# Nanobody replacements against a fission yeast thioredoxin domain

A lone phenylalanine sits on a helix of the target, flanked by acidic side chains and close to a glutamate-rich strand. This site belongs to the thioredoxin domain of the uncharacterized protein C3D6.13c from Schizosaccharomyces pombe, and the binder is a 119-residue nanobody.

Target sequence: MRISWVVAFITMVQTLVSGVPLTDNDLESEVSKGTWFIKYYLPSCGACKRLGPMWDNMVEKAKEQVEGSNFHFGEVDCSKELSSCANIRAVPTLYLYQNGEIVEEVPFGASTSEASLLDFVETHLN

Starting nanobody: QVQLQESGGGLVQPGGSLRLSCAASGFTFRKKYMYWVRQAPEKGLEWVSTISAKGRTTYYKDSVKGRFTVSRDNAKNTLYLQMNSLKPEDAAQYYCATRLFSDIDSRYRGQGTQVTVSS

Predicted starting complex, target first:
């Protein structure tokens, strides 16, 4: 009786979510299925570090909107996934894939925000 | 069939203004990011500006910030570039563009419109 009350009061710690980590072994097969919004990055890149919180917050807020749809979020660490990043000329790079084809590129710059990233996701859900 | 048709180019003096237009058809314009790029003689293609599908977010090459304004009218399938305080280095063939499919480095673009800046 008393133990069940303690379990019921465990406080949820809010955590930032991120996209699915994709690798040289699974990127091609995963993007061939459905819609993928993918962040290509280097951990040491200053622009990538600025994008990170905006991206993570966007993924968290979009999670329920994309639930049950074929829309996924992915991340590729270009310090590890060399073949997947062979054609990535600058980081960060943000691509939308539909059935294995790159159909859109979202810029990162001074005007980029969590809201601009959410606006992009919403445009491609409807 | 996809078509992009640029217009509004011409000859202006330094410090002058022009407004470019790009009429789009054959794709869902309201869902696509649109681009302005330019090419001077014997130079590569240079990115100028990008606008989001809904028009809420705009990006500019540093050398044109504060002078150029990109906008769009999704009801008319039309992209615009307002160019103020024009400089000789802005003289180029201007193209609107969008990514339509295929490889990472390709974007479909129109035939362009010439901007010439001279005293």

All structures and binding effects here are computed rather than measured. Numbering runs sequentially along each chain, not by an antibody scheme. Each mutant is made from, and compared with, the best design so far, called the template.

## Mutant 1

The replacements are K to S at position 32 in CDR1 and K to R at position 54 in CDR2. K32 hydrogen-bonds to the target's V103 backbone and pairs with its E104, while K54 forms salt bridges with target D119 and E122.

Here is the call for this pair: predicted binding is down, and the template stays. R54 keeps its bridges and adds a hydrogen bond to target T123, but S32 only grazes E104, and CDR3 loses its bridges to target E105. Weaker attachment along the acidic strand is the likely cost.

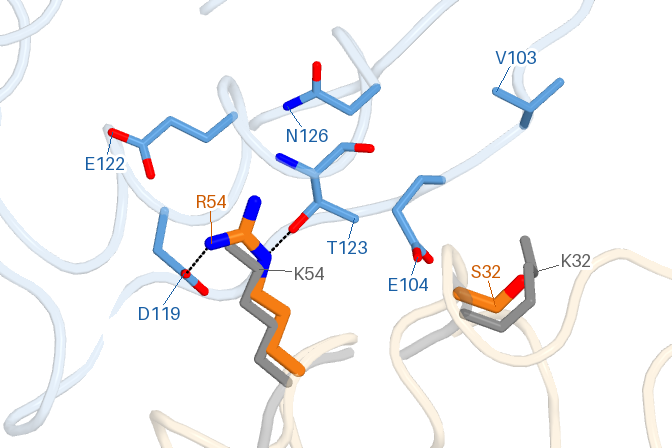
K to R at position 54 and K to S at position 32, with old side chains gray, new ones orange, and target residues including V103, E104, D119, E122 and T123 blue. Throughout, dashed lines are the polar contacts of just the one model drawn; some don't hold up in repeat predictions, and the text doesn't count them.

## Mutant 2

This mutant combines K to G at position 31, Y to H at position 59 and D to E at position 105. K31 hydrogen-bonds to the target's N126 backbone. Y59 lies against target P107, G109 and S111 and hydrogen-bonds to T112, while binder D105 has no steady partner.

Introducing these replacements sharply lowers predicted affinity, so they are dropped. No reliable complex emerges, and the blame cannot be divided among them.

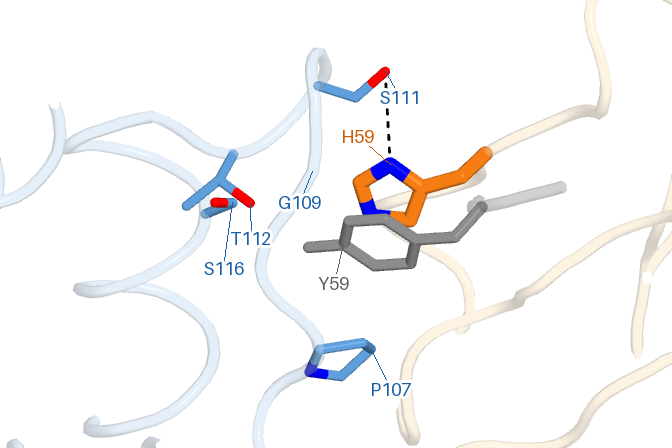
Y to H at position 59, beside target P107, G109, S111 and T112.

## Mutant 3

T to I at position 58 accompanies R to F at position 99 in CDR3. T58 bonds through its backbone to target S111. R99 rests on target I102 and E104 and pairs with E105.

What the pair does, basically, is boost predicted binding, and it becomes the template. I58 keeps the backbone bond, F99 covers I102, E104 and E105, and binder K31 and K32 gain packing against target H124 and E104, respectively. A ring may suit the strand's nonpolar atoms, but this mutant isolates neither replacement.

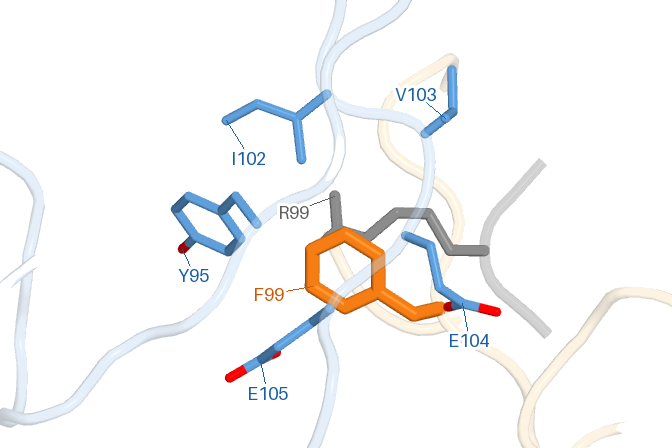
R to F at position 99, with target Y95 and I102 through E105.

## Mutant 4

The replacements are Y to D at position 33, Y to L at position 59 and R to K at position 107. Y33 makes a backbone hydrogen bond to target E104 and nestles against E104, V106, P107 and F120. Y59 lines the target loop from P107 to T112, and binder R107 pairs with target E105.

The call is that computed binding is far down, with no dependable pose, and the template stands. One plausible cause is trading a well-packed ring for a negative charge beside E104.

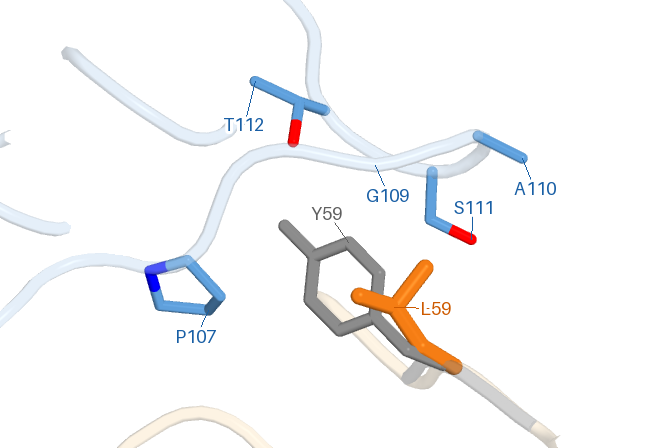
Y to L at position 59, laid onto the earlier pose near target P107, G109, S111 and T112.

## Mutant 5

F to R at position 99 restores arginine where the ring touches target I102, E104 and E105.

Introducing it keeps predicted affinity about level, and the template retains F99. R99 pairs with E105 as binder R107 loses that bridge, and binder F101 gains contact with target V103 and E104. These exchanges may cancel out, so the ring alone does not clearly explain mutant 3.

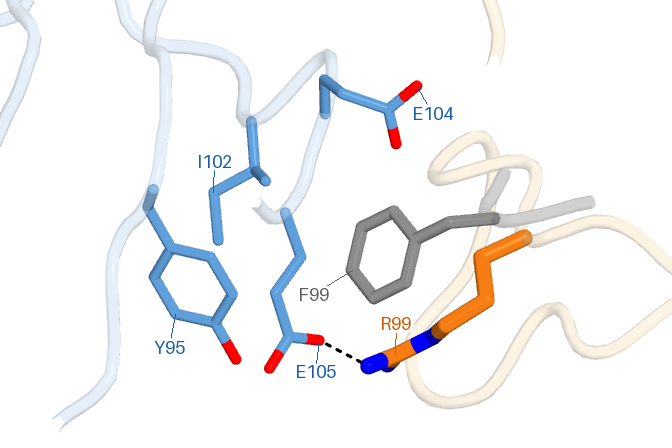
F to R at position 99, with target Y95, I102, E104 and E105.

## Mutant 6

Y to F at position 33 comes with F to N at position 99. Y33 occupies the patch around target V106, P107 and F120, while F99 covers the strand around target I102.

The predicted effect is a severe loss of binding, and neither replacement is kept. The nanobody cannot be placed with confidence. Losing the hydroxyl at 33, the ring at 99, or both could be responsible.

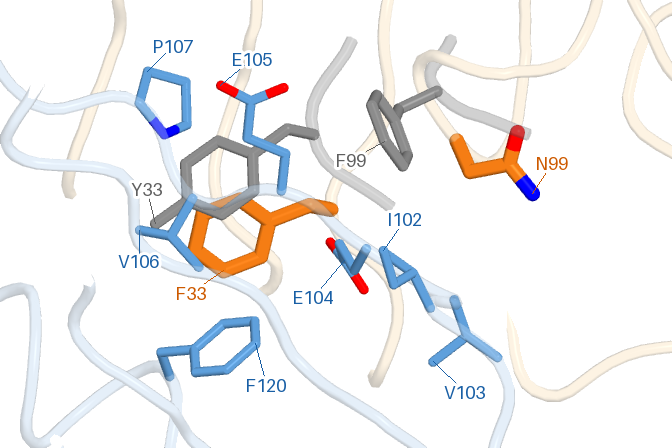
Y to F at position 33 and F to N at position 99, with target I102 through P107 and F120.

## Mutant 7

R to K at position 56 alters a CDR2 residue that forms a salt bridge with target D119.

Here is the call for lysine: modelled binding is down, so R56 stays. K56 still pairs with D119, but binder K31 loses its packing against target H124. Charge alone seems insufficient, and arginine's longer reach and broader tip may matter.

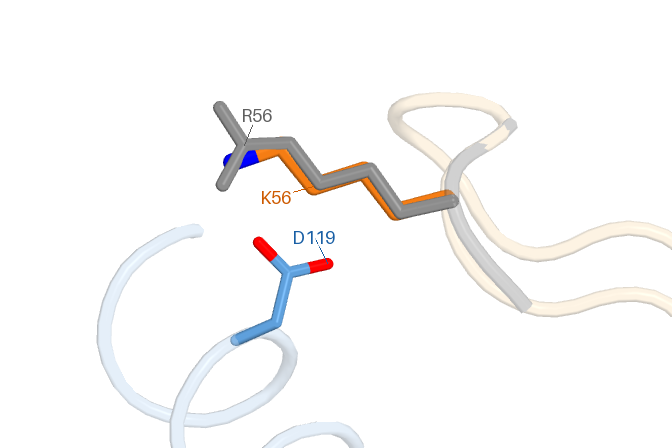
R to K at position 56, beside target D119.

## Mutant 8

F to P at position 101 replaces a CDR3 ring that leans on target I102.

Introducing proline raises predicted affinity, and this mutant becomes the template. Binder P101 touches target E101, while K31 loses its packing against target H124. The contacts do not readily explain the gain, though proline may stiffen the loop in a useful shape.

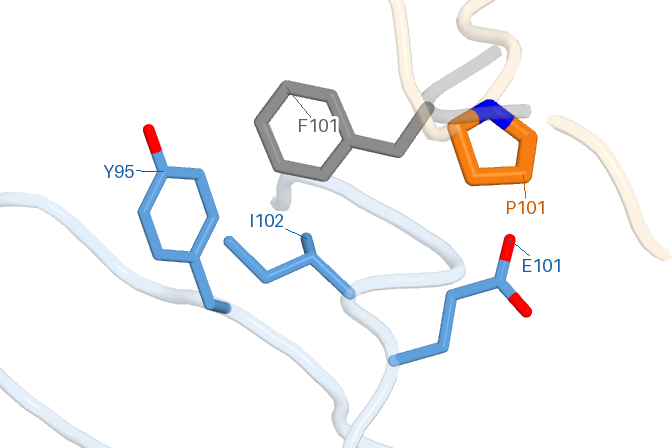
F to P at position 101, with target Y95, E101 and I102.

## Mutant 9

The replacements are K to R at position 54, I to T at position 58 and R to H at position 107. In this template K54 pairs with target D119 and touches T123, I58 bonds through its backbone to target S111, and R107 pairs with target E105.

What the set does is boost predicted binding, and all of it carries forward. R54 bridges D119 and E122, rests against E122 and hydrogen-bonds to T123. T58 keeps the backbone bond, and H107 hardly reaches E105. Binder K31 regains target H124, and F99 reaches target Y95. Fuller engagement of the helix may help, although R54 also appears in the less favorable mutant 1 and is not tested alone.

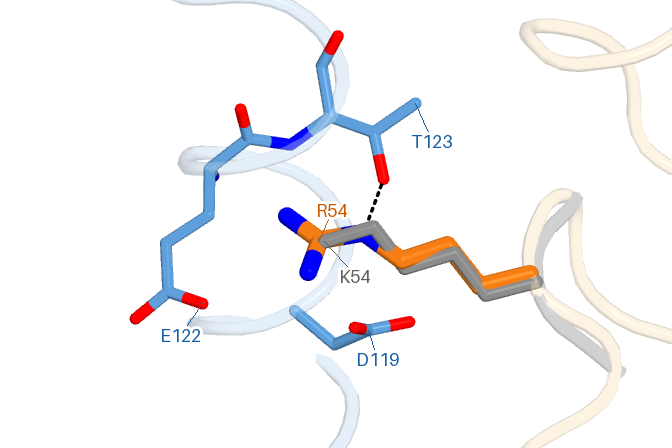
K to R at position 54, with target D119, E122 and T123.

## Mutant 10

K to Y at position 31 changes a residue that now lies against target T123 and H124, with a backbone hydrogen bond to H124.

The call for tyrosine is that predicted binding is far down, so K31 stays. No trustworthy pose results. A rigid, bulky ring may not fit at this helix end, or the lost positive charge may matter against so acidic a surface.

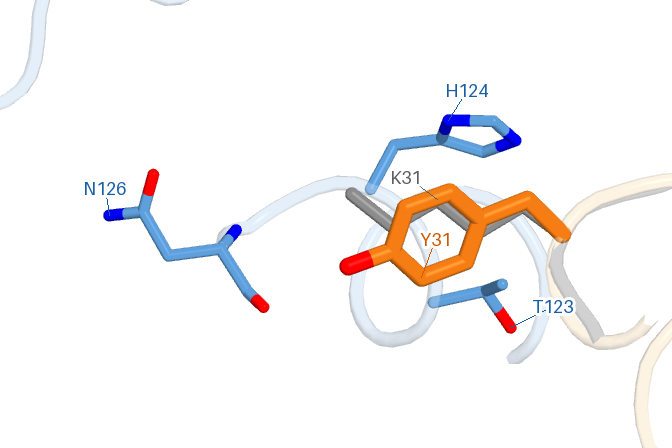
K to Y at position 31, laid onto the earlier pose near target T123, H124 and N126.

## Mutant 11

Y to F at position 33 removes only the hydroxyl from the residue touching target E104, V106, P107 and F120.

Introducing phenylalanine greatly lowers predicted affinity, and the template is unchanged. The pose becomes uncertain, so this replacement could by itself account for mutant 6. The hydroxyl appears important, but the contacts do not say why, since Y33 bonds to E104 through its backbone.

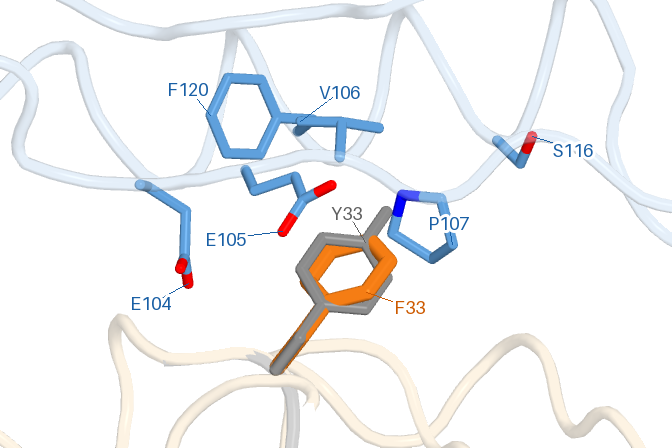
Y to F at position 33, laid onto the earlier pose near target E104, V106, P107 and F120.

## Mutant 12

This mutant carries K to E at position 32, Y to W at position 35 and P to E at position 101. K32 engages target V103 and E104, Y35 brushes target E105 and P107, and P101 skims target I102.

Together they reduce computed binding drastically and are discarded. No convincing complex is found. The new glutamates may be repelled by the acidic strand, and tryptophan could add crowding.

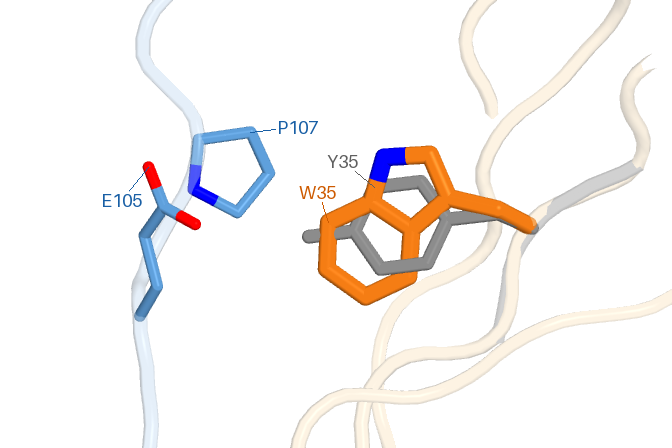
Y to W at position 35, laid onto the earlier pose near target E105 and P107.

## Mutant 13

F to R at position 99 returns, in a template whose ring spans target Y95 and I102 through E105.

Here is the call this time: predicted binding is down, and F99 stays. R99 touches and pairs with E105 alone, while binder P101 picks up target V103. The ring covers more surface than in the template for mutant 5, which probably makes it costlier to lose.

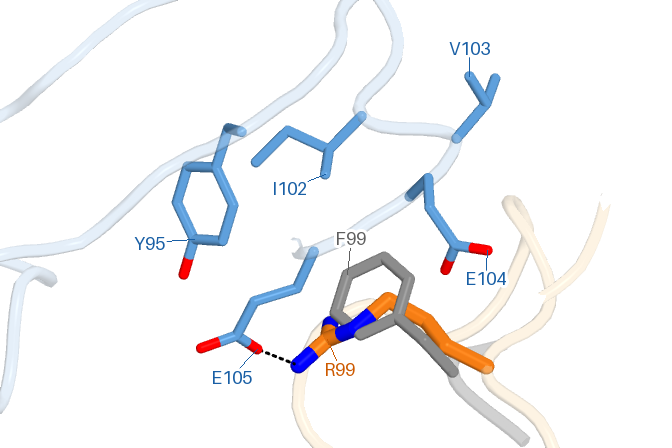
F to R at position 99, with target Y95 and I102 through E105.

## Mutant 14

Y to I at position 33 joins Y to H at position 59. Both tyrosines touch target P107, with Y33 extending to target F120 and Y59 to target T112.

Introducing the pair steeply lowers expected affinity, so it is set aside. There is no reliable pose to inspect. The result fits the sensitivity of position 33 and leaves the separate effect of H59 unknown.

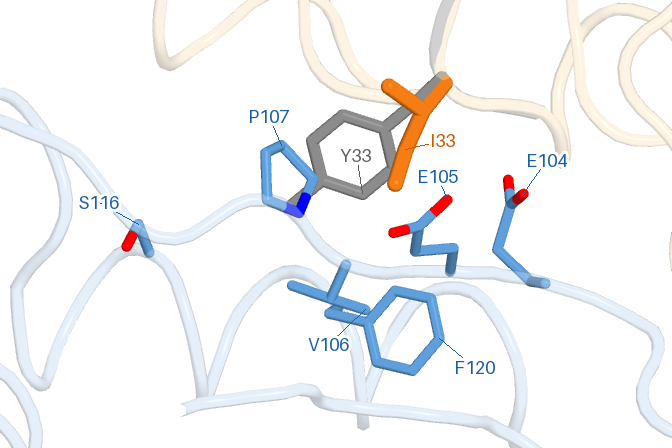
Y to I at position 33, laid onto the earlier pose near target E104, V106, P107 and F120.

## Mutant 15

The replacements are R to L at position 30, A to H at position 53 and R to G at position 54. R30 grazes target T123 and N126, A53 just reaches T123, and R54 engages target D119, E122 and T123.

What they do, basically, is cut predicted binding heavily, and the template stands. H53 presses against target D119, F120 and T123 and hydrogen-bonds to T123, but L30 and G54 have no steady partners, and binder K31 loses packing against target H124. The added contacts apparently cannot make up for the lost charges.

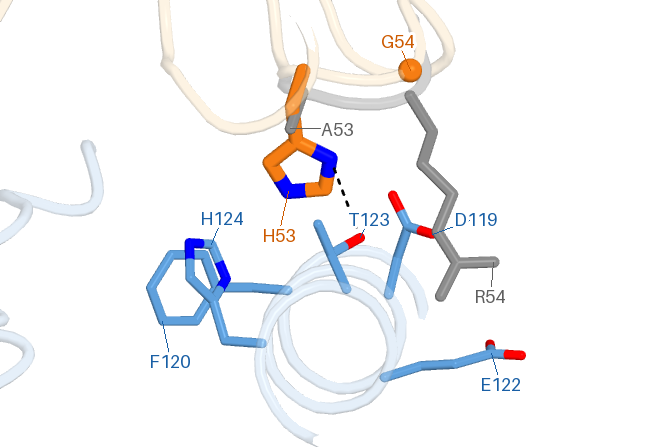
A to H at position 53 and R to G at position 54, with target D119, F120, E122 and T123.

## Mutant 16

CDR3 receives L to N at position 100, I to P at position 104 and D to G at position 105. None of the old residues touches the target steadily.

The call is that modelled binding is about flat, and the template is retained. Binder P104 meets target I102, G105 brushes target Y95, and Y35 hydrogen-bonds to target E105. These gains may be offset as binder K32 loses its bond to target V103, Y33 its packing against E104, and Y59 its packing against P107.

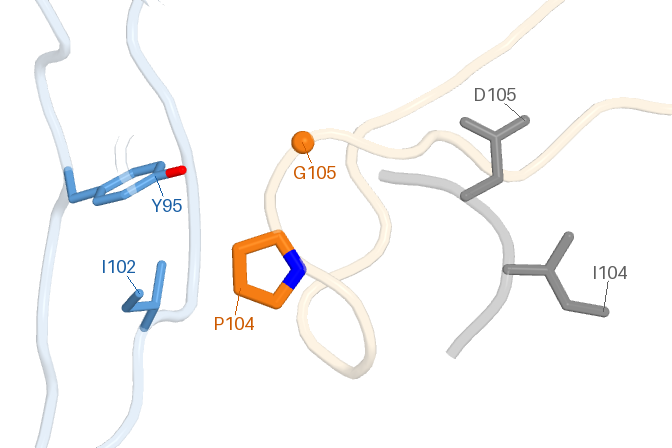
I to P at position 104 and D to G at position 105, with the old binder laid onto the new pose near target Y95 and I102.

## Mutant 17

T to S at position 58 removes a methyl group from a residue whose backbone bonds to target S111.

Introducing serine keeps predicted affinity much the same, and T58 stays. S58 makes the same bond, which probably depends little on the side chain.

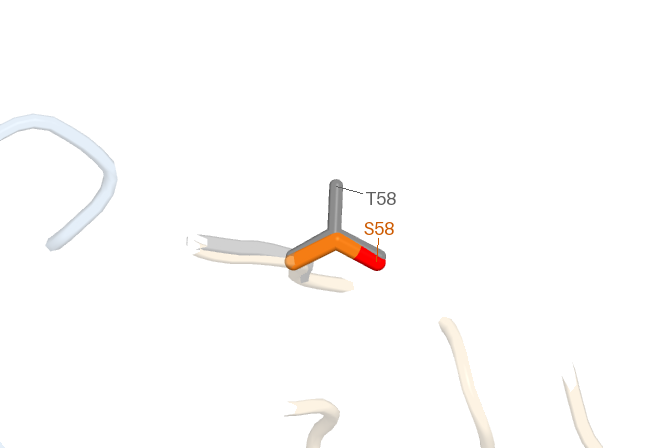
T to S at position 58, with no target residue close enough to be drawn.

## Mutant 18

The replacements are A to Q at position 53, T to N at position 58 and F to Y at position 99. A53 lightly touches target T123, T58 bonds to target S111, and F99 covers target Y95 and I102 through E105.

Their predicted effect is to reduce binding greatly, and none is kept. Q53 meets target F120 and T123, N58 keeps the backbone bond, and Y99 loses Y95 and E105. Binder K31 also loses its hold on target T123 and H124. As in mutant 15, a larger residue at 53 may displace CDR1, though neither mutant isolates it.

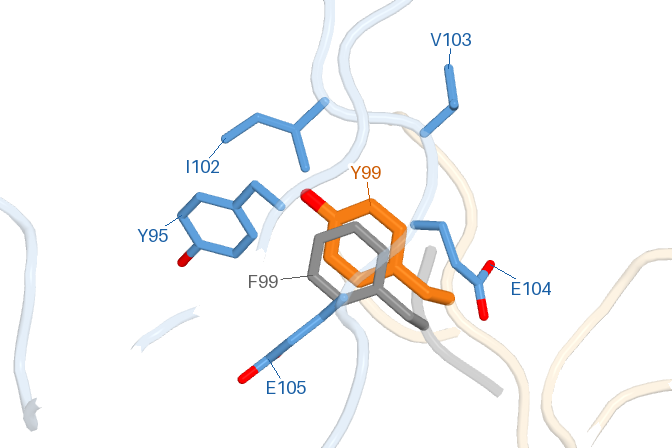
F to Y at position 99, with target Y95 and I102 through E105.

## What this target wants from a binder

The best design is mutant 9, predicted to bind far better than the start, with a confidently modelled interface. It carries K to R at position 54, R to F at position 99, F to P at position 101 and R to H at position 107.

Final nanobody: QVQLQESGGGLVQPGGSLRLSCAASGFTFRKKYMYWVRQAPEKGLEWVSTISARGRTTYYKDSVKGRFTVSRDNAKNTLYLQMNSLKPEDAAQYYCATFLPSDIDSHYRGQGTQVTVSS

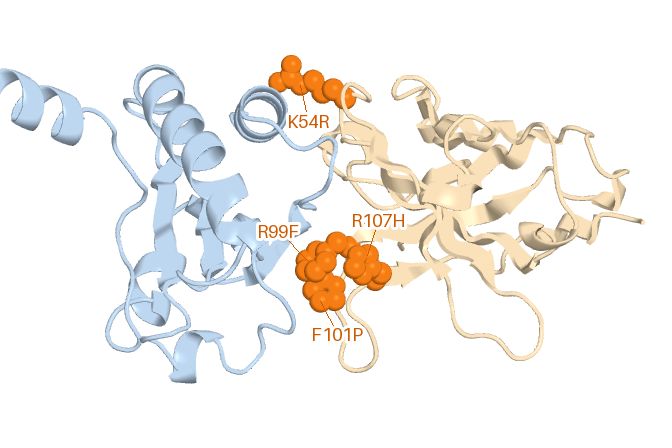
The whole final complex, with the target pale blue, the binder pale orange, and side chains that differ from the start as orange spheres.

The predictions favor an aromatic center bordered by positive charge. Binder position 33 calls for tyrosine against target V106, P107 and F120. Binder K32 pairs with target E104, K31 sits at the helix end, R54 meets target D119 and E122, and R56 suits D119 better than lysine does. In the final CDR3, phenylalanine is favored at 99, alongside proline at 101. Binder Y59 lines the target loop, though it is never replaced alone, and position 58 works through its backbone and accepts threonine or serine.

The predictions argue against replacing Y33, even with phenylalanine, and against tyrosine at 31. Less certainly, because the evidence comes from combined replacements, they disfavor acidic residues facing the glutamate-rich strand, bulk at 53, and loss of positive charge at 32 or 54.